Student: The target is a C2 domain-containing protein from Marchantiales, possibly just one domain of it, and the binder is a nanobody. Where do they meet?

Target: MVAETFDHLREMKPKMRAGELIIRLKRARHIKGHEFMCFGKANVFALLTIGGEKRKSKVITNGGTNPVFEEQLSFKIAEHVQFSLYSVMYLHLYDHDLRKDKLRGTVKIEVADLLQANQNDVPIQMFQVMHKDKPRGTVELGLTFIPSNRKAGALIKSP

Starting nanobody: QVQLQESGGGLVQPGGSLRLSCAASGSISSIDAMGWYRQPPGKQREWVATILSDGIIGYADSVKGRFAISRDNAKNTVYLQMNDLKPEDTAVYYCNANRRLRFSWGQGTQVTVSS

The predicted pose of the binder on its target:
Amino acid sequence: MVAETFDHLREMKPKMRAGELIIRLKRARHIKGHEFMCFGKANVFALLTIGGEKRKSKVITNGGTNPVFEEQLSFKIAEHVQFSLYSVMYLHLYDHDLRKDKLRGTVKIEVADLLQANQNDVPIQMFQVMHKDKPRGTVELGLTFIPSNRKAGALIKSP
Amino acid sequence: QVQLQESGGGLVQPGGSLRLSCAASGSISSIDAMGWYRQPPGKQREWVATILSDGIIGYADSVKGRFAISRDNAKNTVYLQMNDLKPEDTAVYYCNANRRLRFSWGQGTQVTVSS
Repeated sequence: MVAETFDHLREMKPKMRAGELIIRLKRARHIKGHEFMCFGKANVFALLTIGGEKRKSKVITNGGTNPVFEEQLSFKIAEHVQFSLYSVMYLHLYDHDLRKDKLRGTVKIEVADLLQANQNDVPIQMFQVMHKDKPRGTVELGLTFIPSNRKAGALIKSP
Repeated sequence: QVQLQESGGGLVQPGGSLRLSCAASGSISSIDAMGWYRQPPGKQREWVATILSDGIIGYADSVKGRFAISRDNAKNTVYLQMNDLKPEDTAVYYCNANRRLRFSWGQGTQVTVSS
């Protein structure tokens, strides 16, 4: 069927723009952490992944259930990366432990439209954290994509 | 696409209250979040409040305890009740809707909290 084939071809090969994906990670709230001491708060960090690449935030000492990061992280996106591998970014919140870090929750962020389309900036926005299919708090972050064929730092203004 | 219409702005004394409304129309069934942003004079647009599709609510620290976001699903309308208004709340307030990081914006409504 011609219409089905045409839609299939459109979906198989959307082209990702080369550039820099910048994440402005502000904070998380109401993340159930685990205390390692009687009166202490968990040490918390975020692990961001896209397309097999990883970036780790600083560890927030005594961050507990409401860690404040105020940190910028970034990924370089190469030209011709596969859409399916770069369509979703994950942010995982961990309790930092010397023996083994413990996952407290995950944010799934669909970034394909940001990387393909003319939209280059996502203002600070609240995202839901999930753990074992249940809501477990929120994260506040923004995203900026700077295509490689533009001057560094140039952003399209929002209305 | 989603079309957004704000209303309810105006001039108010410090300590007063206003209620902003944002009516959504168009392709509204897939919205992940609705919320409010504001742009104070000479400053960049800043986040104010968000309500997620499952009802989870968040506020910027500067408005927490004074502002309340709510939603009427029957009317496809989101509200921002603003109490104890201060001169620093003076701004153009923008409603937004977010689907998979695609933002739809209203035209904005002016809120002025005068001396």

Tutor: The modelled site is mostly strands and loops. It includes the target's stretch from Q119 to Q128, the hydrophobic I109 and V111, the acidic E110 and D113, and the basic R27 and R29. Numbering is sequential along each chain, not by an antibody scheme. All structures and changes in binding are computed predictions, unconfirmed by measurement.

Student: The first mutant pairs I56->V in the binder's CDR2 with N98->A in CDR3. I56 rests against the target's Q128 and P135, while N98 grazes Q125. What's the binding verdict?

Tutor: Indifferent: no real change is predicted, so the start remains the running best. V56 only brushes M126, Q128 and T138, and A98 still grazes Q125. Neither original side chain seems essential here.

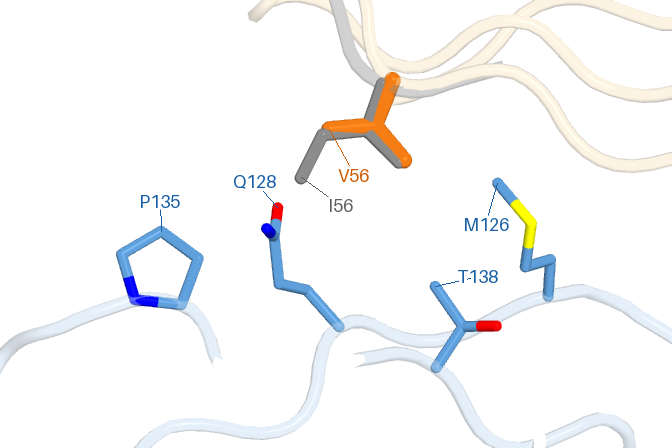
I56->V near the target's M126, Q128, P135 and T138, with the old side chain gray, the new one orange and target residues blue. Only one of the repeated predictions is pictured each time, with dashes for its possible hydrogen bonds; some don't hold up in repeat predictions, and the text doesn't count them.

Student: L52 in CDR2 lies against the target's M126 and Q128. Weaker or stronger with L52->I?

Tutor: Weaker, by prediction. No reliable pose emerges, so the new contacts are unknown. Leucine's particular shape may matter, since isoleucine is the same size but branches nearer the backbone.

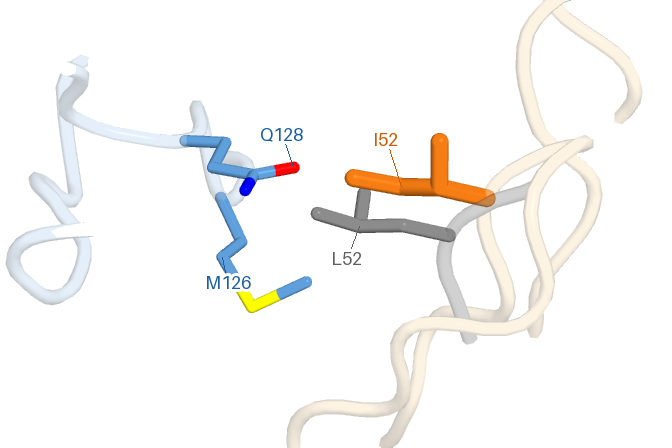
L52->I beside the target's M126 and Q128.

Student: A33 in CDR1 just reaches the target's Q125. What is the impact of A33->G on binding strength?

Tutor: Predicted strength is essentially unaffected, and the swap is left behind. G33 has no lasting target contact, but there was little to lose.

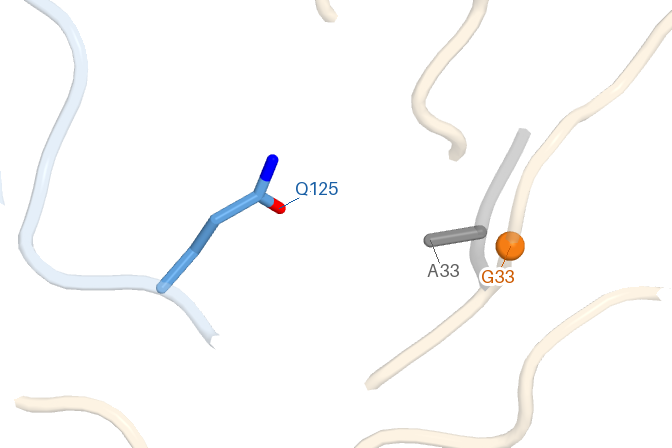
A33->G near the target's Q125.

Student: F103 in CDR3 sits against the target's V122, P123 and Q125. Suppose I say F103->M would impair recognition. True?

Tutor: Not true; recognition is predicted to improve greatly, and this becomes the running best. M103 keeps P123 and Q125, and its backbone gains a hydrogen bond to Q119, though the binder's I56 loses its packing with Q128, and L101 with I109. A slimmer side chain may let the loop settle better than the ring does.

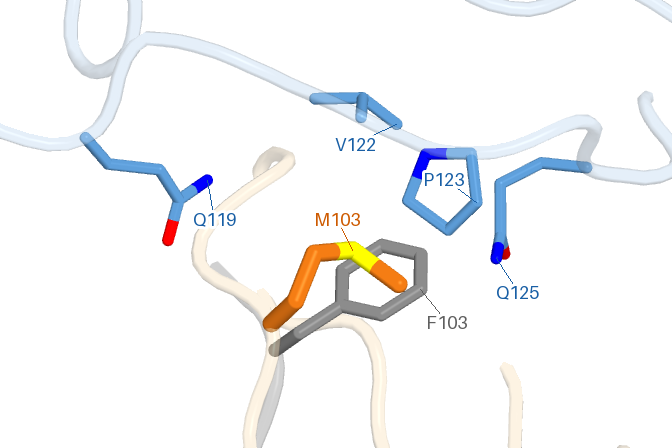
F103->M among the target's Q119, V122, P123 and Q125.

Student: With M103 in place, the binder's A33 has no consistent target contact. What's the verdict on A33->G now?

Tutor: Indifferent again in the prediction, so alanine stays. G33 also makes no lasting contact. The I56 contact with Q128 and the L101 contact with I109 return, without evident benefit.

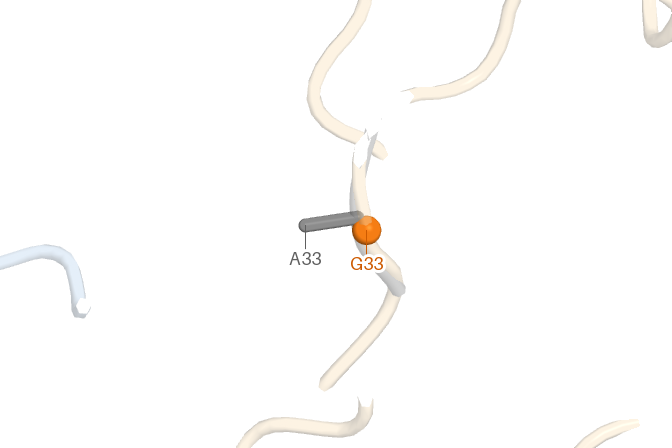
A33->G, with no target residue close enough to draw.

Student: R100 in CDR3 forms a salt bridge with the target's E110. Weaker or stronger with R100->Y?

Tutor: Much weaker, as modelled, with no trustworthy pose. Tyrosine has no positive charge to offer E110, which is the likely cost.

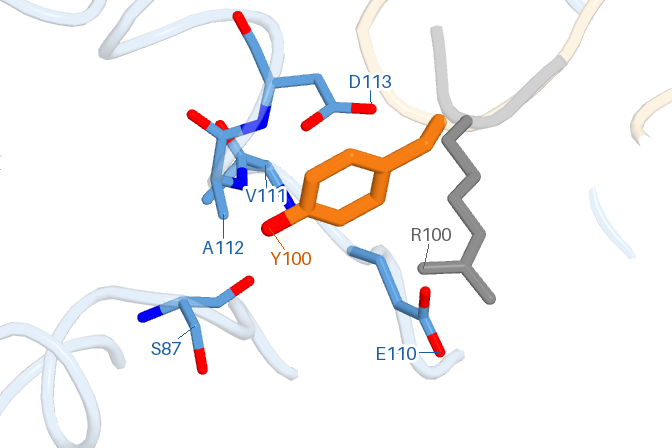
R100->Y laid onto the earlier design's pose, near the target's E110, V111 and D113.

Student: Nearby, the binder's R102 lies against the target's D113 and forms a salt bridge with it. How does R102->Y affect binding strength?

Tutor: Predicted strength decreases sharply. Y102 merely skims Q119, and although L101 regains I109, that apparently cannot replace the lost charge pair. Both arginines stay.

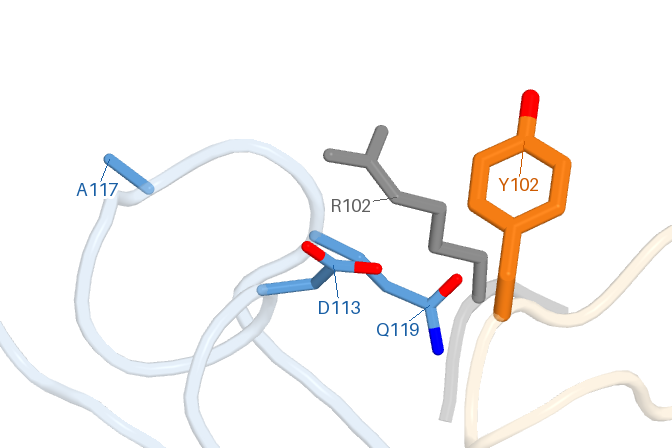
R102->Y near the target's D113, A117 and Q119.

Student: Next come M34->V in CDR1 and I56->T. M34 has no stable target contact, and I56 now only brushes M126, Q128 and T138. The pair would impair recognition: true?

Tutor: Not true; modelled recognition improves, and both swaps join the running best. V34 has no stable contact either, while T56 hydrogen bonds to Q128. The binder's N98 now packs against Q125, and L101 against I109. A small hydroxyl side chain plausibly suits the glutamine, but the two swaps arrive together, so neither can take the credit alone.

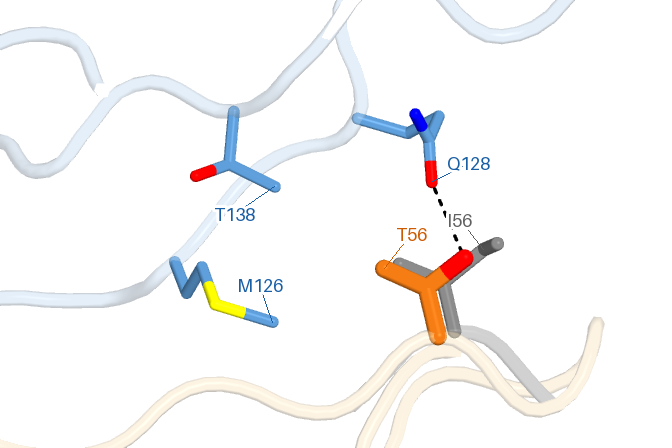
I56->T beside the target's M126, Q128 and T138.

Student: G58 in CDR2 grazes the target's M126. L101 in CDR3 nestles among I109, V111, L114, V122, F127 and L143, its backbone hydrogen bonded to Q119. What's the verdict on G58->L with L101->R?

Tutor: Unfavorable: far weaker predicted binding, and no dependable pose. Putting a charge into that hydrophobic pocket is probably costly, though added bulk at position 58 could also contribute.

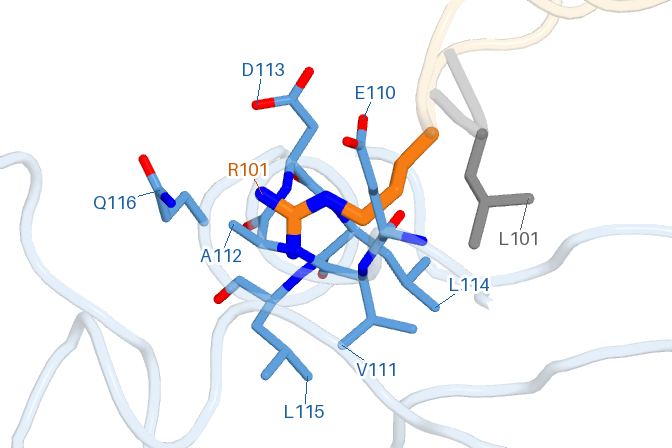
L101->R laid onto the earlier design's pose, near the target's E110, V111, D113 and L114.

Student: Back in CDR2, L52 rests on the target's M126 and Q128, and D54 lightly touches Q128 and P135. Weaker or stronger with L52->H and D54->Q?

Tutor: Far weaker, the prediction says. H52 contacts M126 and F127 and hydrogen bonds to the M126 backbone, while Q54 finds no steady partner. The binder's T56 gains packing with Q128, but N98 loses its packing with Q125, and L101 with L114. Those losses may outweigh the new bond; either swap could be responsible.

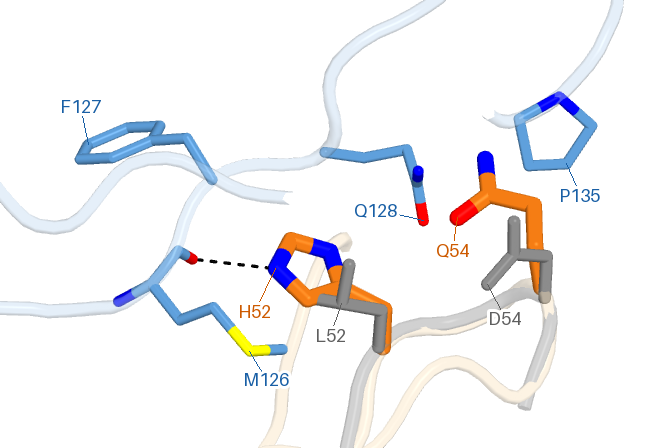
L52->H and D54->Q near the target's M126, F127, Q128 and P135.

Student: I57 in CDR2 makes only glancing contact with the target's M126. What impact does I57->T have?

Tutor: Computed binding strength is about the same, so the running best stands. T57 touches M126 just as lightly, suggesting a peripheral position. The binder's K64 also comes near the target's R29, a like charge.

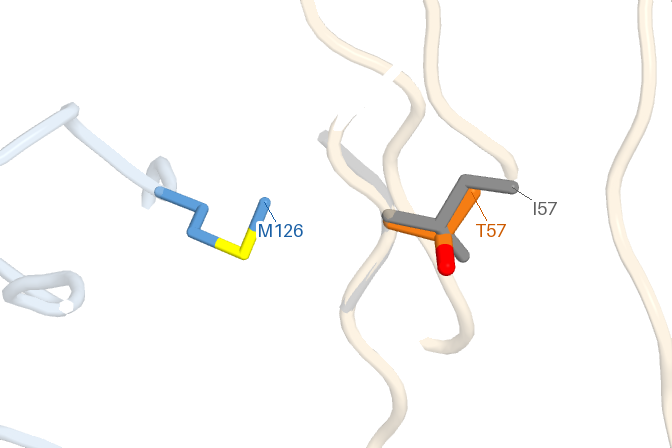
I57->T beside the target's M126.

Student: The binder's M103 now lies against Q119, V122, P123 and Q125, with its backbone bond to Q119. Is it true that M103->L would impair recognition?

Tutor: No; recognition is expected to improve, and L103 enters the running best. It keeps the bond and the packing with Q119, V122 and P123, but gives up Q125. The contacts don't explain the gain; perhaps leucine, being less flexible, has less freedom to lose on binding.

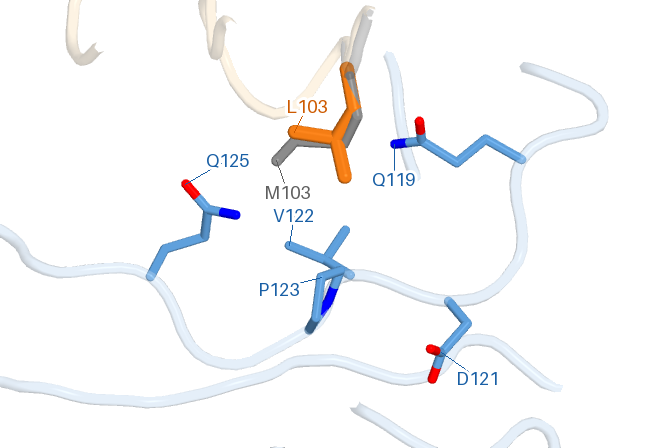
M103->L among the target's Q119, V122, P123 and Q125.

Student: The binder's L101 still occupies the pocket of I109, V111, L114, V122, F127 and L143, and bonds to Q119. What's the verdict on L101->F?

Tutor: Unfavorable: weaker predicted binding. F101 keeps most of the pocket and adds E110, but loses L114. The backbone bonds to Q119 from both 101 and 103 disappear, as does R100's packing against E110. The ring seems too bulky to fit without disturbing the loop.

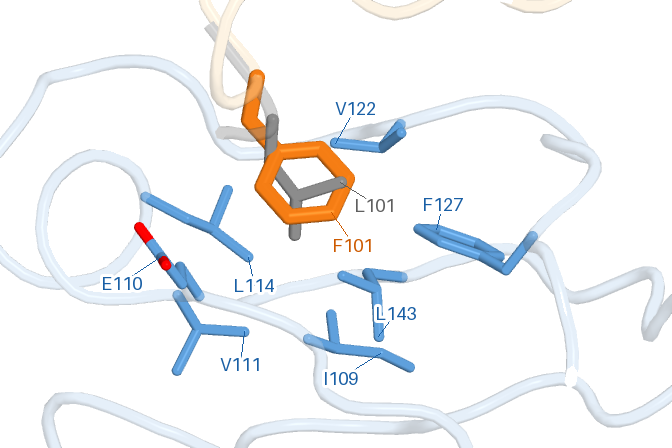
L101->F among the target's I109, E110, V111, L114, V122, F127 and L143.

Student: N96 in CDR3 hydrogen bonds to the target's Q125. Weaker or stronger with N96->H?

Tutor: Much weaker in the model. H96 hardly contacts Q125, and the binder's framework residue Y37 loses its own hydrogen bond to that glutamine. The larger ring probably disrupts a small polar network that asparagine fits.

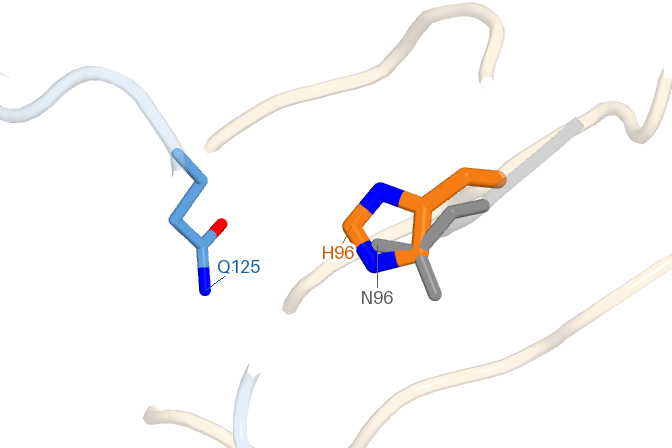
N96->H beside the target's Q125.

Student: Take the binder's L101 again, with its hydrophobic pocket and its bond to Q119. What does L101->G do to binding strength?

Tutor: Predicted strength falls steeply, and the pose shifts. G101 makes only a backbone-to-backbone hydrogen bond with E110. The binder's Y37 loses its bond to the I124 backbone, and W47 leaves M126 and E140. New packing appears, Y37 with Q125, R45 with P123 and R102 with E110, but presumably cannot make up for the missing leucine anchor.

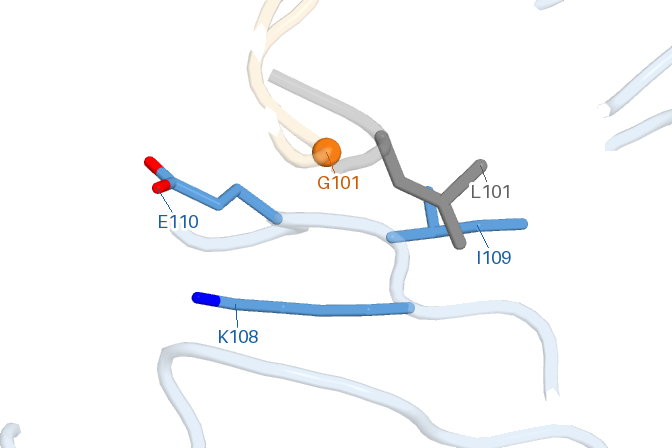
L101->G near the target's K108, I109 and E110, with the old binder laid onto the new pose.

Student: Now I57->T with L101->V, where I57 skims the target's M126 and L101 fills that same pocket. This mutant would impair recognition. True?

Tutor: True, predicted recognition is badly impaired, and the binder shifts. T57 still skims M126, while V101 only brushes I109, E110, V111 and Q119. The hydrogen bonds from Y37 to Q125 and from T56 to Q128 go, along with W47's packing against M126. Since I57->T alone was neutral earlier, the likely cause is that valine is too short for the pocket.

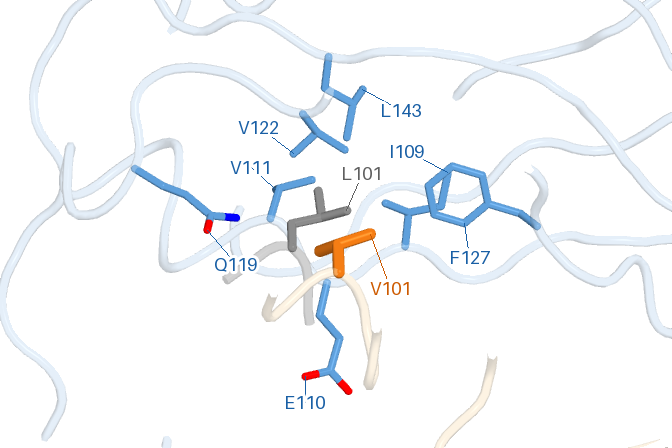
L101->V near the target's I109, E110, V111, Q119, V122, F127 and L143.

Student: Which design comes out best overall?

Tutor: The one carrying M34->V, I56->T and F103->L, the last reached by way of methionine. Its predicted binding is far better than the start's, and its interface is modelled with confidence.

Final nanobody: QVQLQESGGGLVQPGGSLRLSCAASGSISSIDAVGWYRQPPGKQREWVATILSDGTIGYADSVKGRFAISRDNAKNTVYLQMNDLKPEDTAVYYCNANRRLRLSWGQGTQVTVSS

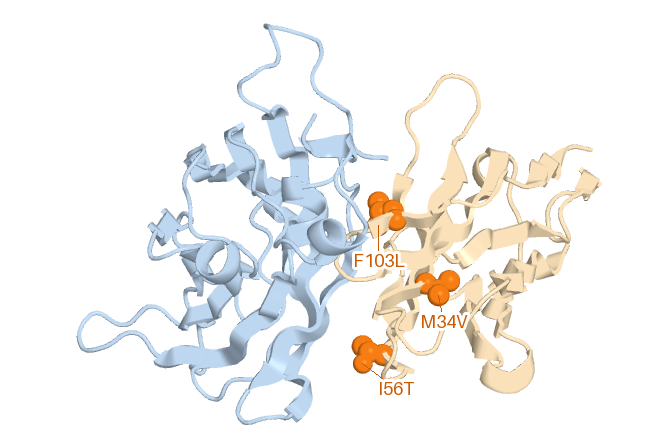
The whole final complex, with the target pale blue, the binder pale orange and side chains that differ from the start as orange spheres.

Student: So what does this target want from a binder?

Tutor: The predictions favor a CDR3 with leucine at 101 filling the target's hydrophobic pocket, and a nonaromatic hydrophobic residue at 103, leucine ahead of methionine, with both backbones bonding to Q119. They favor asparagine at 96, which joins Y37 and N98 around the target's Q125. They also prefer arginine to tyrosine at 100 and 102, near the acidic E110 and D113, although R102's salt bridge is not among the final model's contacts.

In CDR2 they favor leucine at 52 against the target's M126 and Q128. Threonine at 56 bonds to Q128, but its benefit is seen only together with V34. The binder's W47 on M126 and E140, and D61 paired with R27 and R29, also line the interface, though no swap tests them. Positions 33 and 57 tolerate the small changes tried.

The predictions argue against shrinking or enlarging L101, and probably against charging it. They also disfavor reshaping L52, putting histidine at 96, and trading either of those arginines for an uncharged ring.